# Nanobody substitutions against an alphaproteobacterial DNA-binding protein

The target is a DNA-binding protein and putative transcriptional regulator from Alphaproteobacteria.

Target sequence: MTDFGQRLIQAAQEAVAIARGEAEAGSYVLHRPLVIDMRAIREALGLTQDAFAARYRVPLETVRNLEQGRAQPDPAMQAYLTVISREPEIVRRVLETA

Starting nanobody, numbered sequentially along the chain: EVQLVESGGGLVQAGGSLRLSCVASGITISGNRLAWYRQPPGNERDWVATIYRTETRYADSVKGRFTVSRDNAKNTLYLQMNSLEPEDTATYYCWDLRNSIWGQGTLVTVSS

Here is the predicted structure of the unmutated complex.
């Protein structure tokens, strides 16, 4: 099992526990679980929507819809965004040479 | 066990300065792409600044006033905020893109 998948599952479980009031005060850490957010990733990388779409081969309209909340990323897109977030230069290089 | 903890927020008058810190534990942030975001009360999160290796970038609204930096020996990210304006009032968060983790935030209030 990949570290990405384990972290995502754990974050969702923690959010559910907090929402239900089940987290104990002495055991909680005030970190909020991170959901992959395309706009946050793109902005931190310093890319326009056009440049992000071109570099990572995501249709521009998909980028726009995801950032406007008109669509939700499916599991494959969430995994891809996680990989981009963690290794943006590796992904760029792989896609340029493919 | 992995944590980012922001600190240094508080109440400051317009024109003042604050330095925020983001201390990492359970991970090493050296060389990582790190960013500051802020969330004004009742509004969406806004990007503020990013640092990667020696490269820094800033939102237009903070250029010339804010400086992001990193101390790898202390495993700490900083945001120096000068010439603060009431519009800078927000909870400020640090984010480590490498590890996909946010801090819990520190509140900055800038009064007129």
């Amino acid at each position: 099992m990949t570290d990405f998948g384990q972290r995502l599952i754990q974050a969702a479980q923690e959010a559910v526990a907090i929402a239900r009031g089940e987290a104990e005060a002495g055991s909680y850490v005030l970190h909020r679980p991170l959901v992959i957010d395309m706009r946050a990733i793109r902005e931190a990388l310093g890319l326009t929507q056009d440049a992000f779409a071109a570099r990572y081969r995501v249709p521009l309209e998909t980028v726009r819809n995801l950032e406007q909340g008109r669509a939700q990323p499916d599991p494959a897109m969430q995994a891809y965004l996680t990989v981009i977030s963690r290794e943006p230069e590796i992904v760029r290089r792989v896609l340029e040479t493919a | 066990e992995v944590q980012l903890v922001e600190s240094g927020g508080g109440l400051v008058q317009a024109g003042g300065s604050l330095r925020l810190s983001c201390v990492a534990s359970g991970i090493t942030i050296s060389g990582n792409r790190l960013a500051w975001y802020r969330q004004p009360p009742g509004n969406e999160r806004d990007w503020v600044a990013t640092i990667y290796r020696t490269e820094t970038r800033y939102a237009d609204s903070v250029k010339g006033r804010f400086t992001v930096s990193r101390d790898n020996a202390k495993n700490t990210l900083y945001l120096q905020m000068n010439s603060l304006e009431p519009e800078d009032t927000a909870t400020y968060y640090c984010w480590d893109l490498r590890n996909s983790i946010w801090g819990q935030g520190t509140l900055v209030t800038v009064s007129s």

All structures and binding effects here are computed rather than measured, and may be mistaken.

## CDR3 and CDR2 contacts

Carrying R98Y, the binder is predicted to attach to the target about as firmly as the starting design. In CDR3, Arg98 forms a salt bridge with target Glu87 and hydrogen-bonds to the backbone of target Arg86. Tyr98 instead packs against both. Binder Trp95 and Trp102 gain contact with target Ile36, while binder Ser100 loses its hydrogen bond to Arg86. Added packing seems to offset lost polar contacts, and the starting design remains the template, the best design so far.

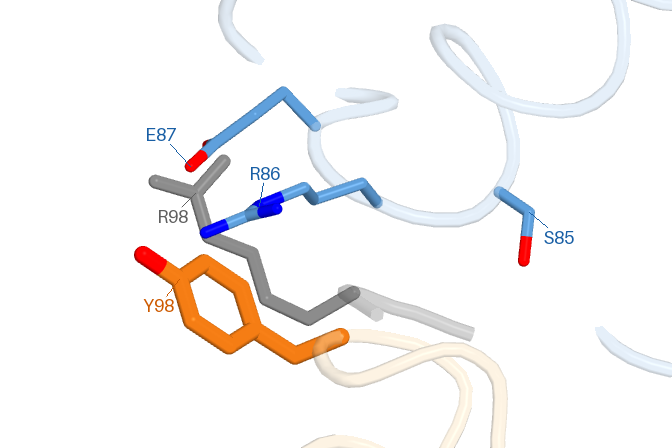
R98Y beside target Ser85, Arg86 and Glu87, with the old side chain gray, the new one orange and target residues blue. These views use one predicted model apiece and draw its polar contacts as dashes; some don't hold up in repeat predictions, and the text doesn't count them.

T50Y, when placed in the template, unfavorably shifts predicted binding. Thr50 in CDR2 rests against target Ala44, and the much larger tyrosine reaches no additional partner. Binder Arg33 also trades target Leu45 for Pro88, suggesting that the ring disturbs its neighbors.

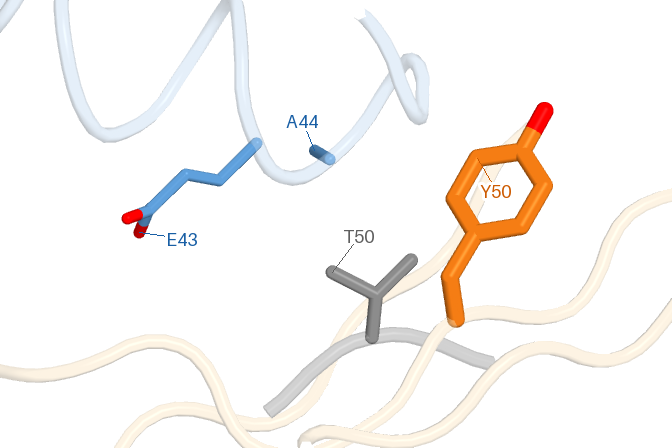
T50Y with target Glu43 and Ala44.

The binder is altered by Y52K, and its modelled grip is loosened. Tyr52 in CDR2 only grazes target Glu89. Lysine could in principle pair with that carboxylate, but the variant yields no reliable pose, so the contacts leave the loss unexplained.

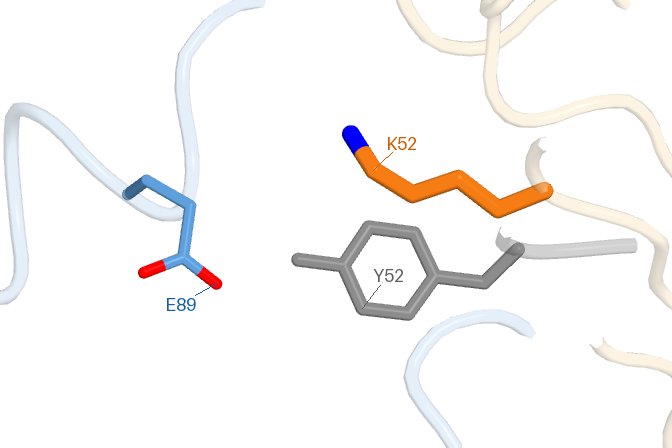
Y52K with target Glu89.

In the T50F variant, the binder's predicted hold is weaker. The complex cannot be modelled with confidence, so the fate of the contact with target Ala44 is unknown. Since phenylalanine lacks tyrosine's hydroxyl and also does worse, the bulky ring is the likelier problem.

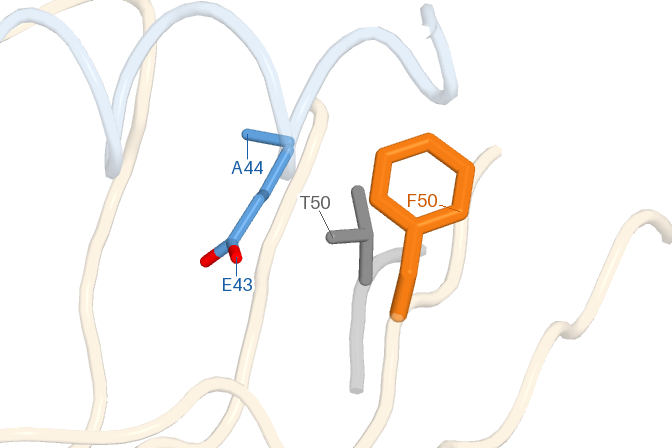
T50F near target Glu43 and Ala44.

Carrying S100L, the binder is expected to attach with roughly equal firmness. Ser100 in CDR3 touches target Leu34 and hydrogen-bonds to target Arg86, whereas Leu100 simply lies against Arg86. Nonpolar contact apparently makes up for what the serine provides, without improving on it.

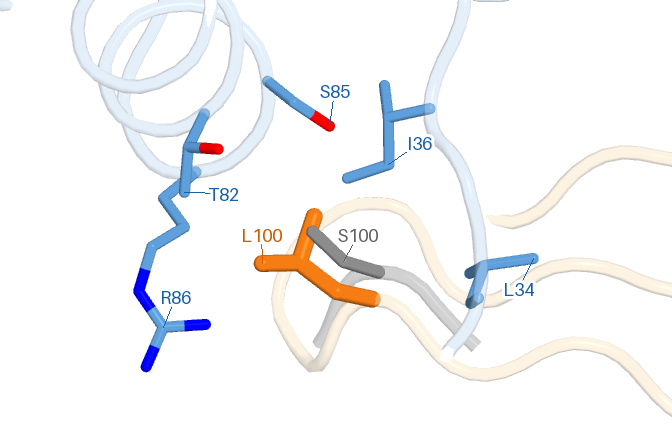
S100L among target Leu34, Ile36, Thr82, Ser85 and Arg86.

R57Q, when placed in the template, leaves computed binding about where it was. Arg57 in CDR2 hydrogen-bonds to the backbone of target Glu43 and Ala44 and lies against Gly46. The shorter glutamine only brushes target Leu45 and Gly46, the binder moves, and the salt bridge from binder Glu44 to target Arg39 disappears. The contacts do not explain why these losses cost so little. The template is still the starting design.

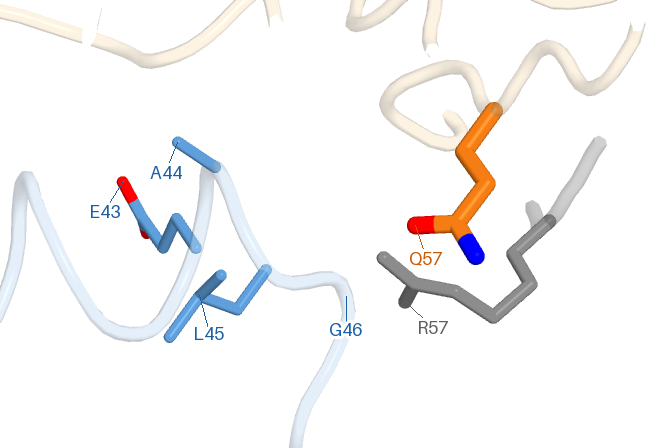
R57Q alongside target Glu43, Ala44, Leu45 and Gly46.

## CDR3 and CDR1 against the target helices

The binder is altered by L97M, and its predicted grip is tightened. Leu97 in CDR3 packs only against target Ala44. With the binder repositioned, Met97 reaches target Ile41, Leu45, Ser85 and Pro88, and its backbone hydrogen-bonds to Ser85. Binder Arg33 gains contact with Ala44, while binder Ser100 loses its bond to target Arg86. Methionine is longer than leucine and unbranched, which probably lets it settle between the two helical segments. This variant becomes the template.

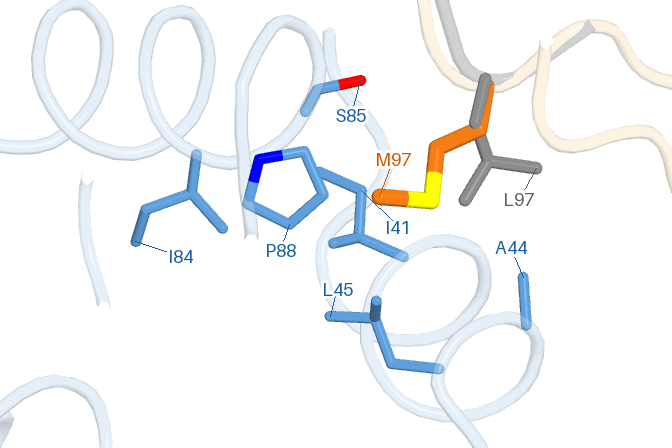
L97M among target Ile41, Ala44, Leu45, Ser85 and Pro88, with the old binder laid onto the new pose.

In the R98Y variant of this new template, the binder's predicted hold is stronger. Here Arg98 pairs with target Glu87 and bonds to the backbone of target Arg86, but it also sits close to the positive charge of Arg86. Tyr98 packs against that arginine and hydrogen-bonds to it through its own backbone. The pose adjusts, giving up the Met97 backbone bond and the contact between binder Arg33 and target Ala44.

Relief of charge repulsion plausibly explains the gain. The same substitution is neutral beside Leu97, so its value appears to depend on the neighboring residue. The template is now L97M+R98Y.

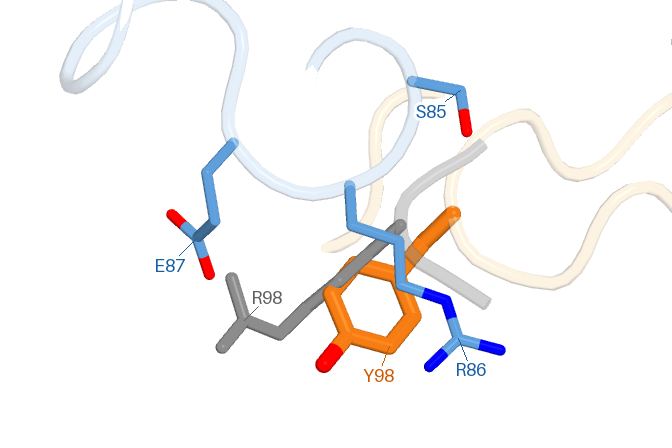
R98Y with target Ser85, Arg86 and Glu87.

Y98L, when placed in the template, shifts predicted binding sharply for the worse. No dependable pose emerges to compare with the Tyr98 contacts. A flat ring can lie along an arginine side chain, and branched leucine may be a poor substitute against target Arg86 despite being hydrophobic.

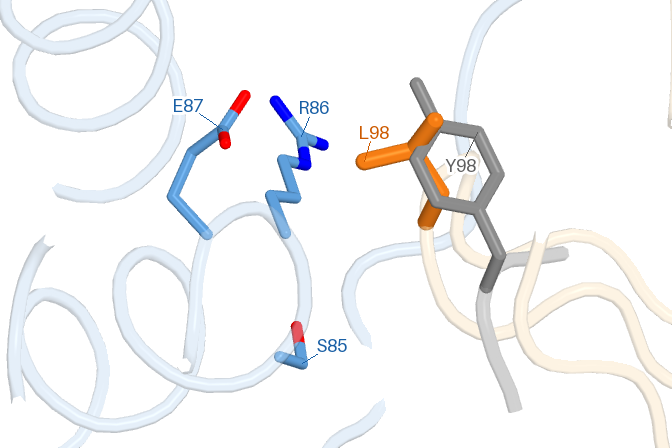
Y98L near target Ser85, Arg86 and Glu87.

The binder is altered by R33S, and its computed grip is greatly loosened. Arg33 in CDR1 leans on target Leu45, whereas serine makes no lasting contact. The binder shifts, and its framework Arg45 loses a salt bridge with target Asp37. Arginine's long reach may help set the orientation of the whole binder.

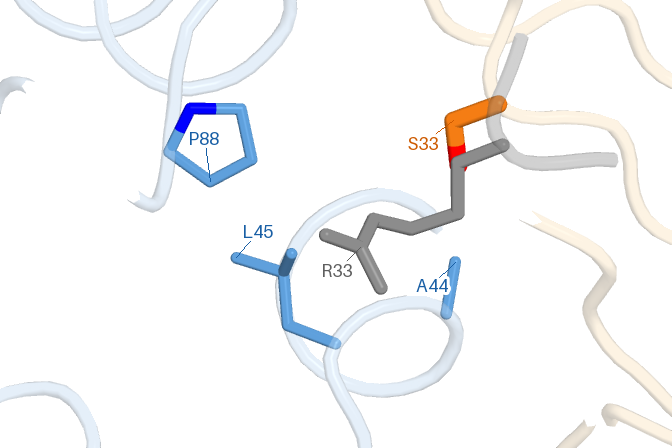
R33S with target Ala44, Leu45 and Pro88.

In the M97Y variant, the binder's predicted hold is far weaker. Met97 fits among target Ile41, Leu45 and Ser85, but the tyrosine variant cannot be placed reliably. A site that accepts leucine and prefers methionine may have no room for a rigid ring with a polar tip.

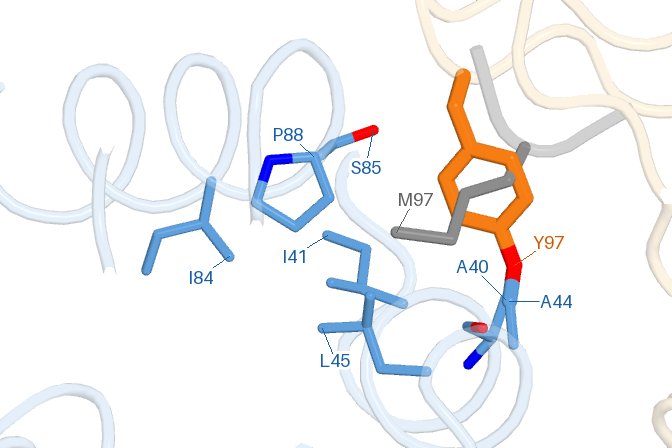
M97Y amid target Ile41, Ala44, Leu45, Ile84, Ser85 and Pro88.

## Around target Ala44 and Arg86

Carrying T50I, the binder is expected to attach less firmly. In the current template, Thr50 both touches target Ala44 and hydrogen-bonds to its backbone. Isoleucine keeps the packing but has no hydroxyl to make the bond. Binder Arg33 gains a salt bridge with target Glu89, which apparently does not compensate for the missing hydroxyl or the added bulk.

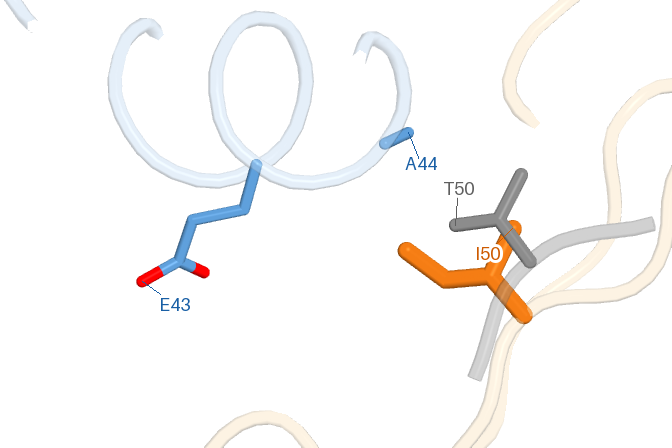
T50I beside target Glu43 and Ala44.

W95A, when placed in the template, shifts predicted binding very unfavorably. Trp95 in CDR3 covers target Ala40, Ile41 and Ala44, a nonpolar helix face whose small alanines leave room for a broad ring. The variant has no trustworthy pose, but a methyl group presumably leaves most of that surface bare.

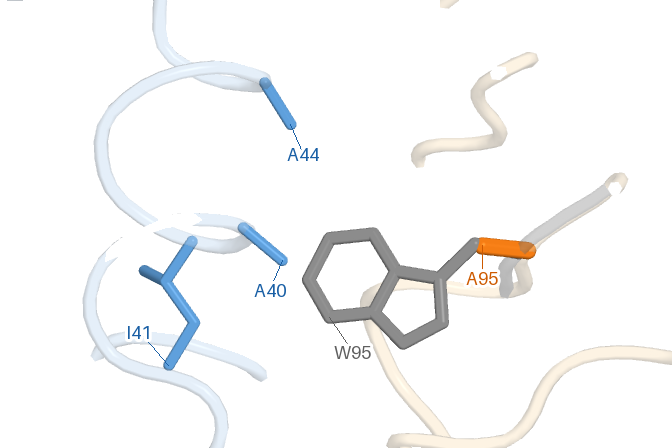
W95A with target Ala40, Ile41 and Ala44, the variant laid onto the earlier design's pose.

The binder is altered by Y98S, and its modelled grip is much looser. Ser98 only skims target Ser85 and Arg86, without tyrosine's packing or backbone bond. As the pose changes, binder Trp95 trades target Ala44 for Ser85, binder Met97 picks up Ala44, and binder Ser100 bonds to Arg86. The binder also loses the Arg45 salt bridge to target Asp37 and the Trp102 contact with target Ala40. The ring thus seems to steady contacts well beyond its own.

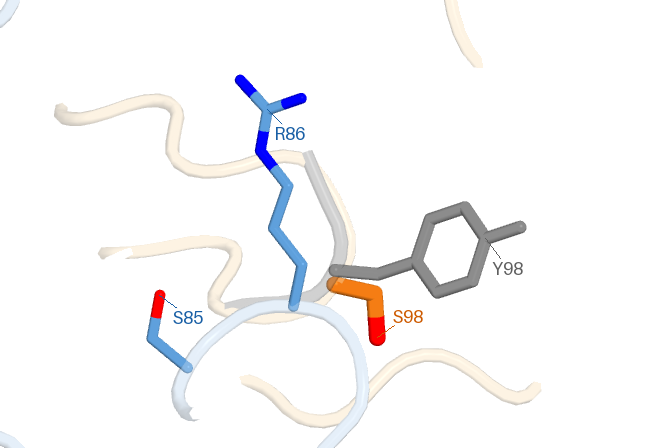
Y98S beside target Ser85 and Arg86, with the old binder laid onto the new pose.

In the Y98D variant, the binder's predicted hold is far weaker. Aspartate might seem a natural partner for target Arg86, yet no convincing pose results. Like leucine and serine, it probably lacks the reach and surface to lie along that arginine, and nearby target Glu87 may repel it.

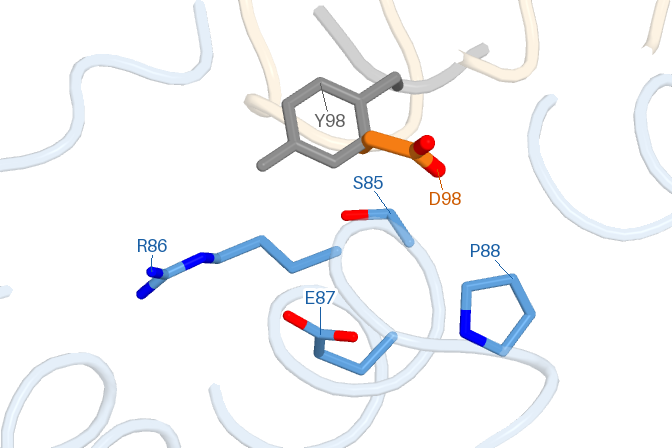
Y98D with target Ser85, Arg86, Glu87 and Pro88.

Carrying W95S, the binder is predicted to attach much less firmly. Its placement is uncertain, so no new contacts can be assigned. Serine and alanine both fare badly, which points to the loss of tryptophan's broad cover over target Ala40, Ile41 and Ala44. The template remains L97M+R98Y.

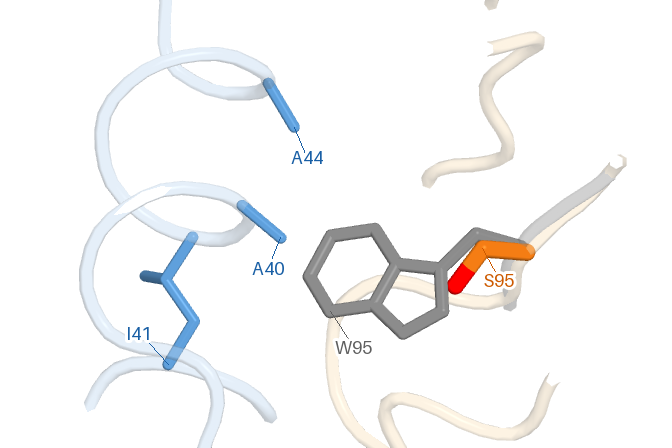
W95S near target Ala40, Ile41 and Ala44, the variant laid onto the earlier design's pose.

## The target's Leu34 loop and adjoining helix

S100H, when placed in the template, favorably shifts predicted binding. Ser100 in this background makes only glancing contact with target Ile36 and Ser85. In an adjusted pose, His100 packs against target Leu34, Ile36 and Ile41 and hydrogen-bonds to Ser85. Imidazole offers both a flat surface and polar nitrogens, which likely suits a hydrophobic patch bordered by a hydroxyl. Leucine cannot make that side-chain bond, although its neutral result comes from a different template. S100H is carried forward.

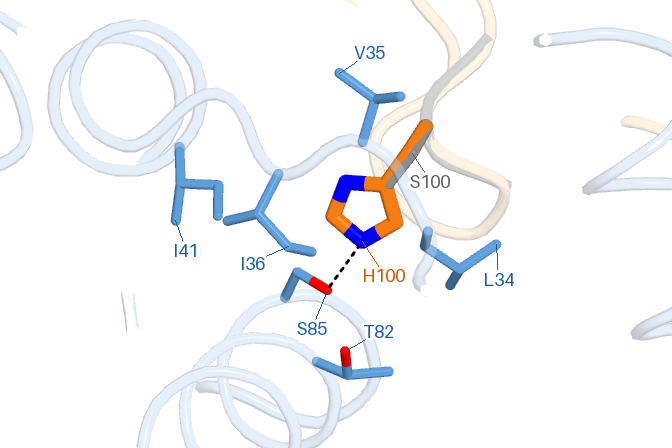
S100H among target Leu34, Ile36, Ile41 and Ser85, with the old binder laid onto the new pose.

The binder is altered by T50R, and its predicted grip is severely loosened. Like threonine, Arg50 bonds to the backbone of target Ala44, and it adds packing against Ala44 and Leu45. The binder moves, however: its Arg33 slips from target Leu45 to Pro88, its Arg45 parts from target Asp37, and its Arg57 loses the bond to Ala44. Accommodating the long side chain appears to cost more elsewhere than it gains locally, and Thr50 stays.

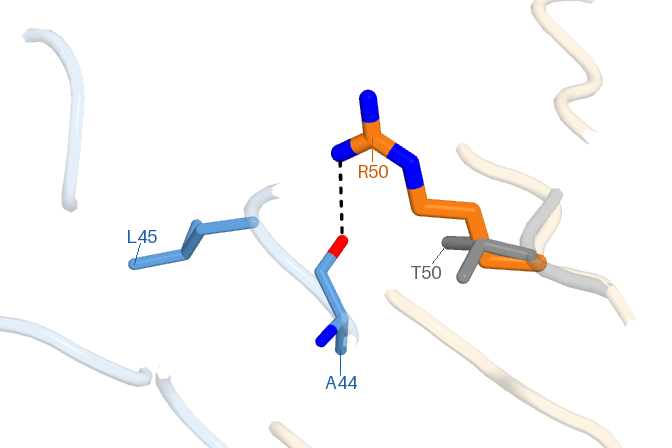
T50R beside target Ala44 and Leu45, with the old binder laid onto the new pose.

## The whole interface

The best design is L97M+R98Y+S100H. It is predicted to bind far better than the starting nanobody, and its interface is modelled with confidence.

Final sequence: EVQLVESGGGLVQAGGSLRLSCVASGITISGNRLAWYRQPPGNERDWVATIYRTETRYADSVKGRFTVSRDNAKNTLYLQMNSLEPEDTATYYCWDMYNHIWGQGTLVTVSS

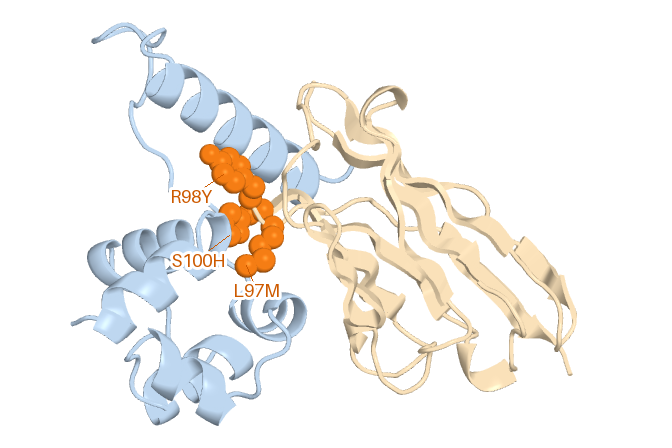
The final complex, with the target pale blue, the binder pale orange and the side chains that differ from the start as orange spheres.

The predictions favor a binder whose CDR3 packs closely across the target's two helical segments and the neighboring loop. Binder position 95 calls for a broad aromatic, tryptophan, over target Ala40, Ile41 and Ala44. Position 97 does best with flexible methionine among target Ile41, Leu45 and Ser85. With that methionine present, tyrosine is preferred at 98, against target Arg86. At 100, histidine combines packing against the loop with a hydrogen bond to target Ser85.

Around this core, the models favor keeping the binder's long Arg33 against target Leu45, its small Thr50 bonded to the backbone of target Ala44, and its Tyr52 rather than lysine. Framework Glu44 and Arg45 form salt bridges with target Arg39 and Asp37, respectively. Neither is substituted directly, but the Arg45 bridge disappears in several of the poorest variants. Binder position 57 tolerates glutamine, at least in the starting design.

The predictions argue against larger side chains at binder position 50, small ones at 33 or 95, tyrosine at 97, and leucine, serine or aspartate at 98. Added local contact is not favored when it comes with the loss of several supporting contacts elsewhere.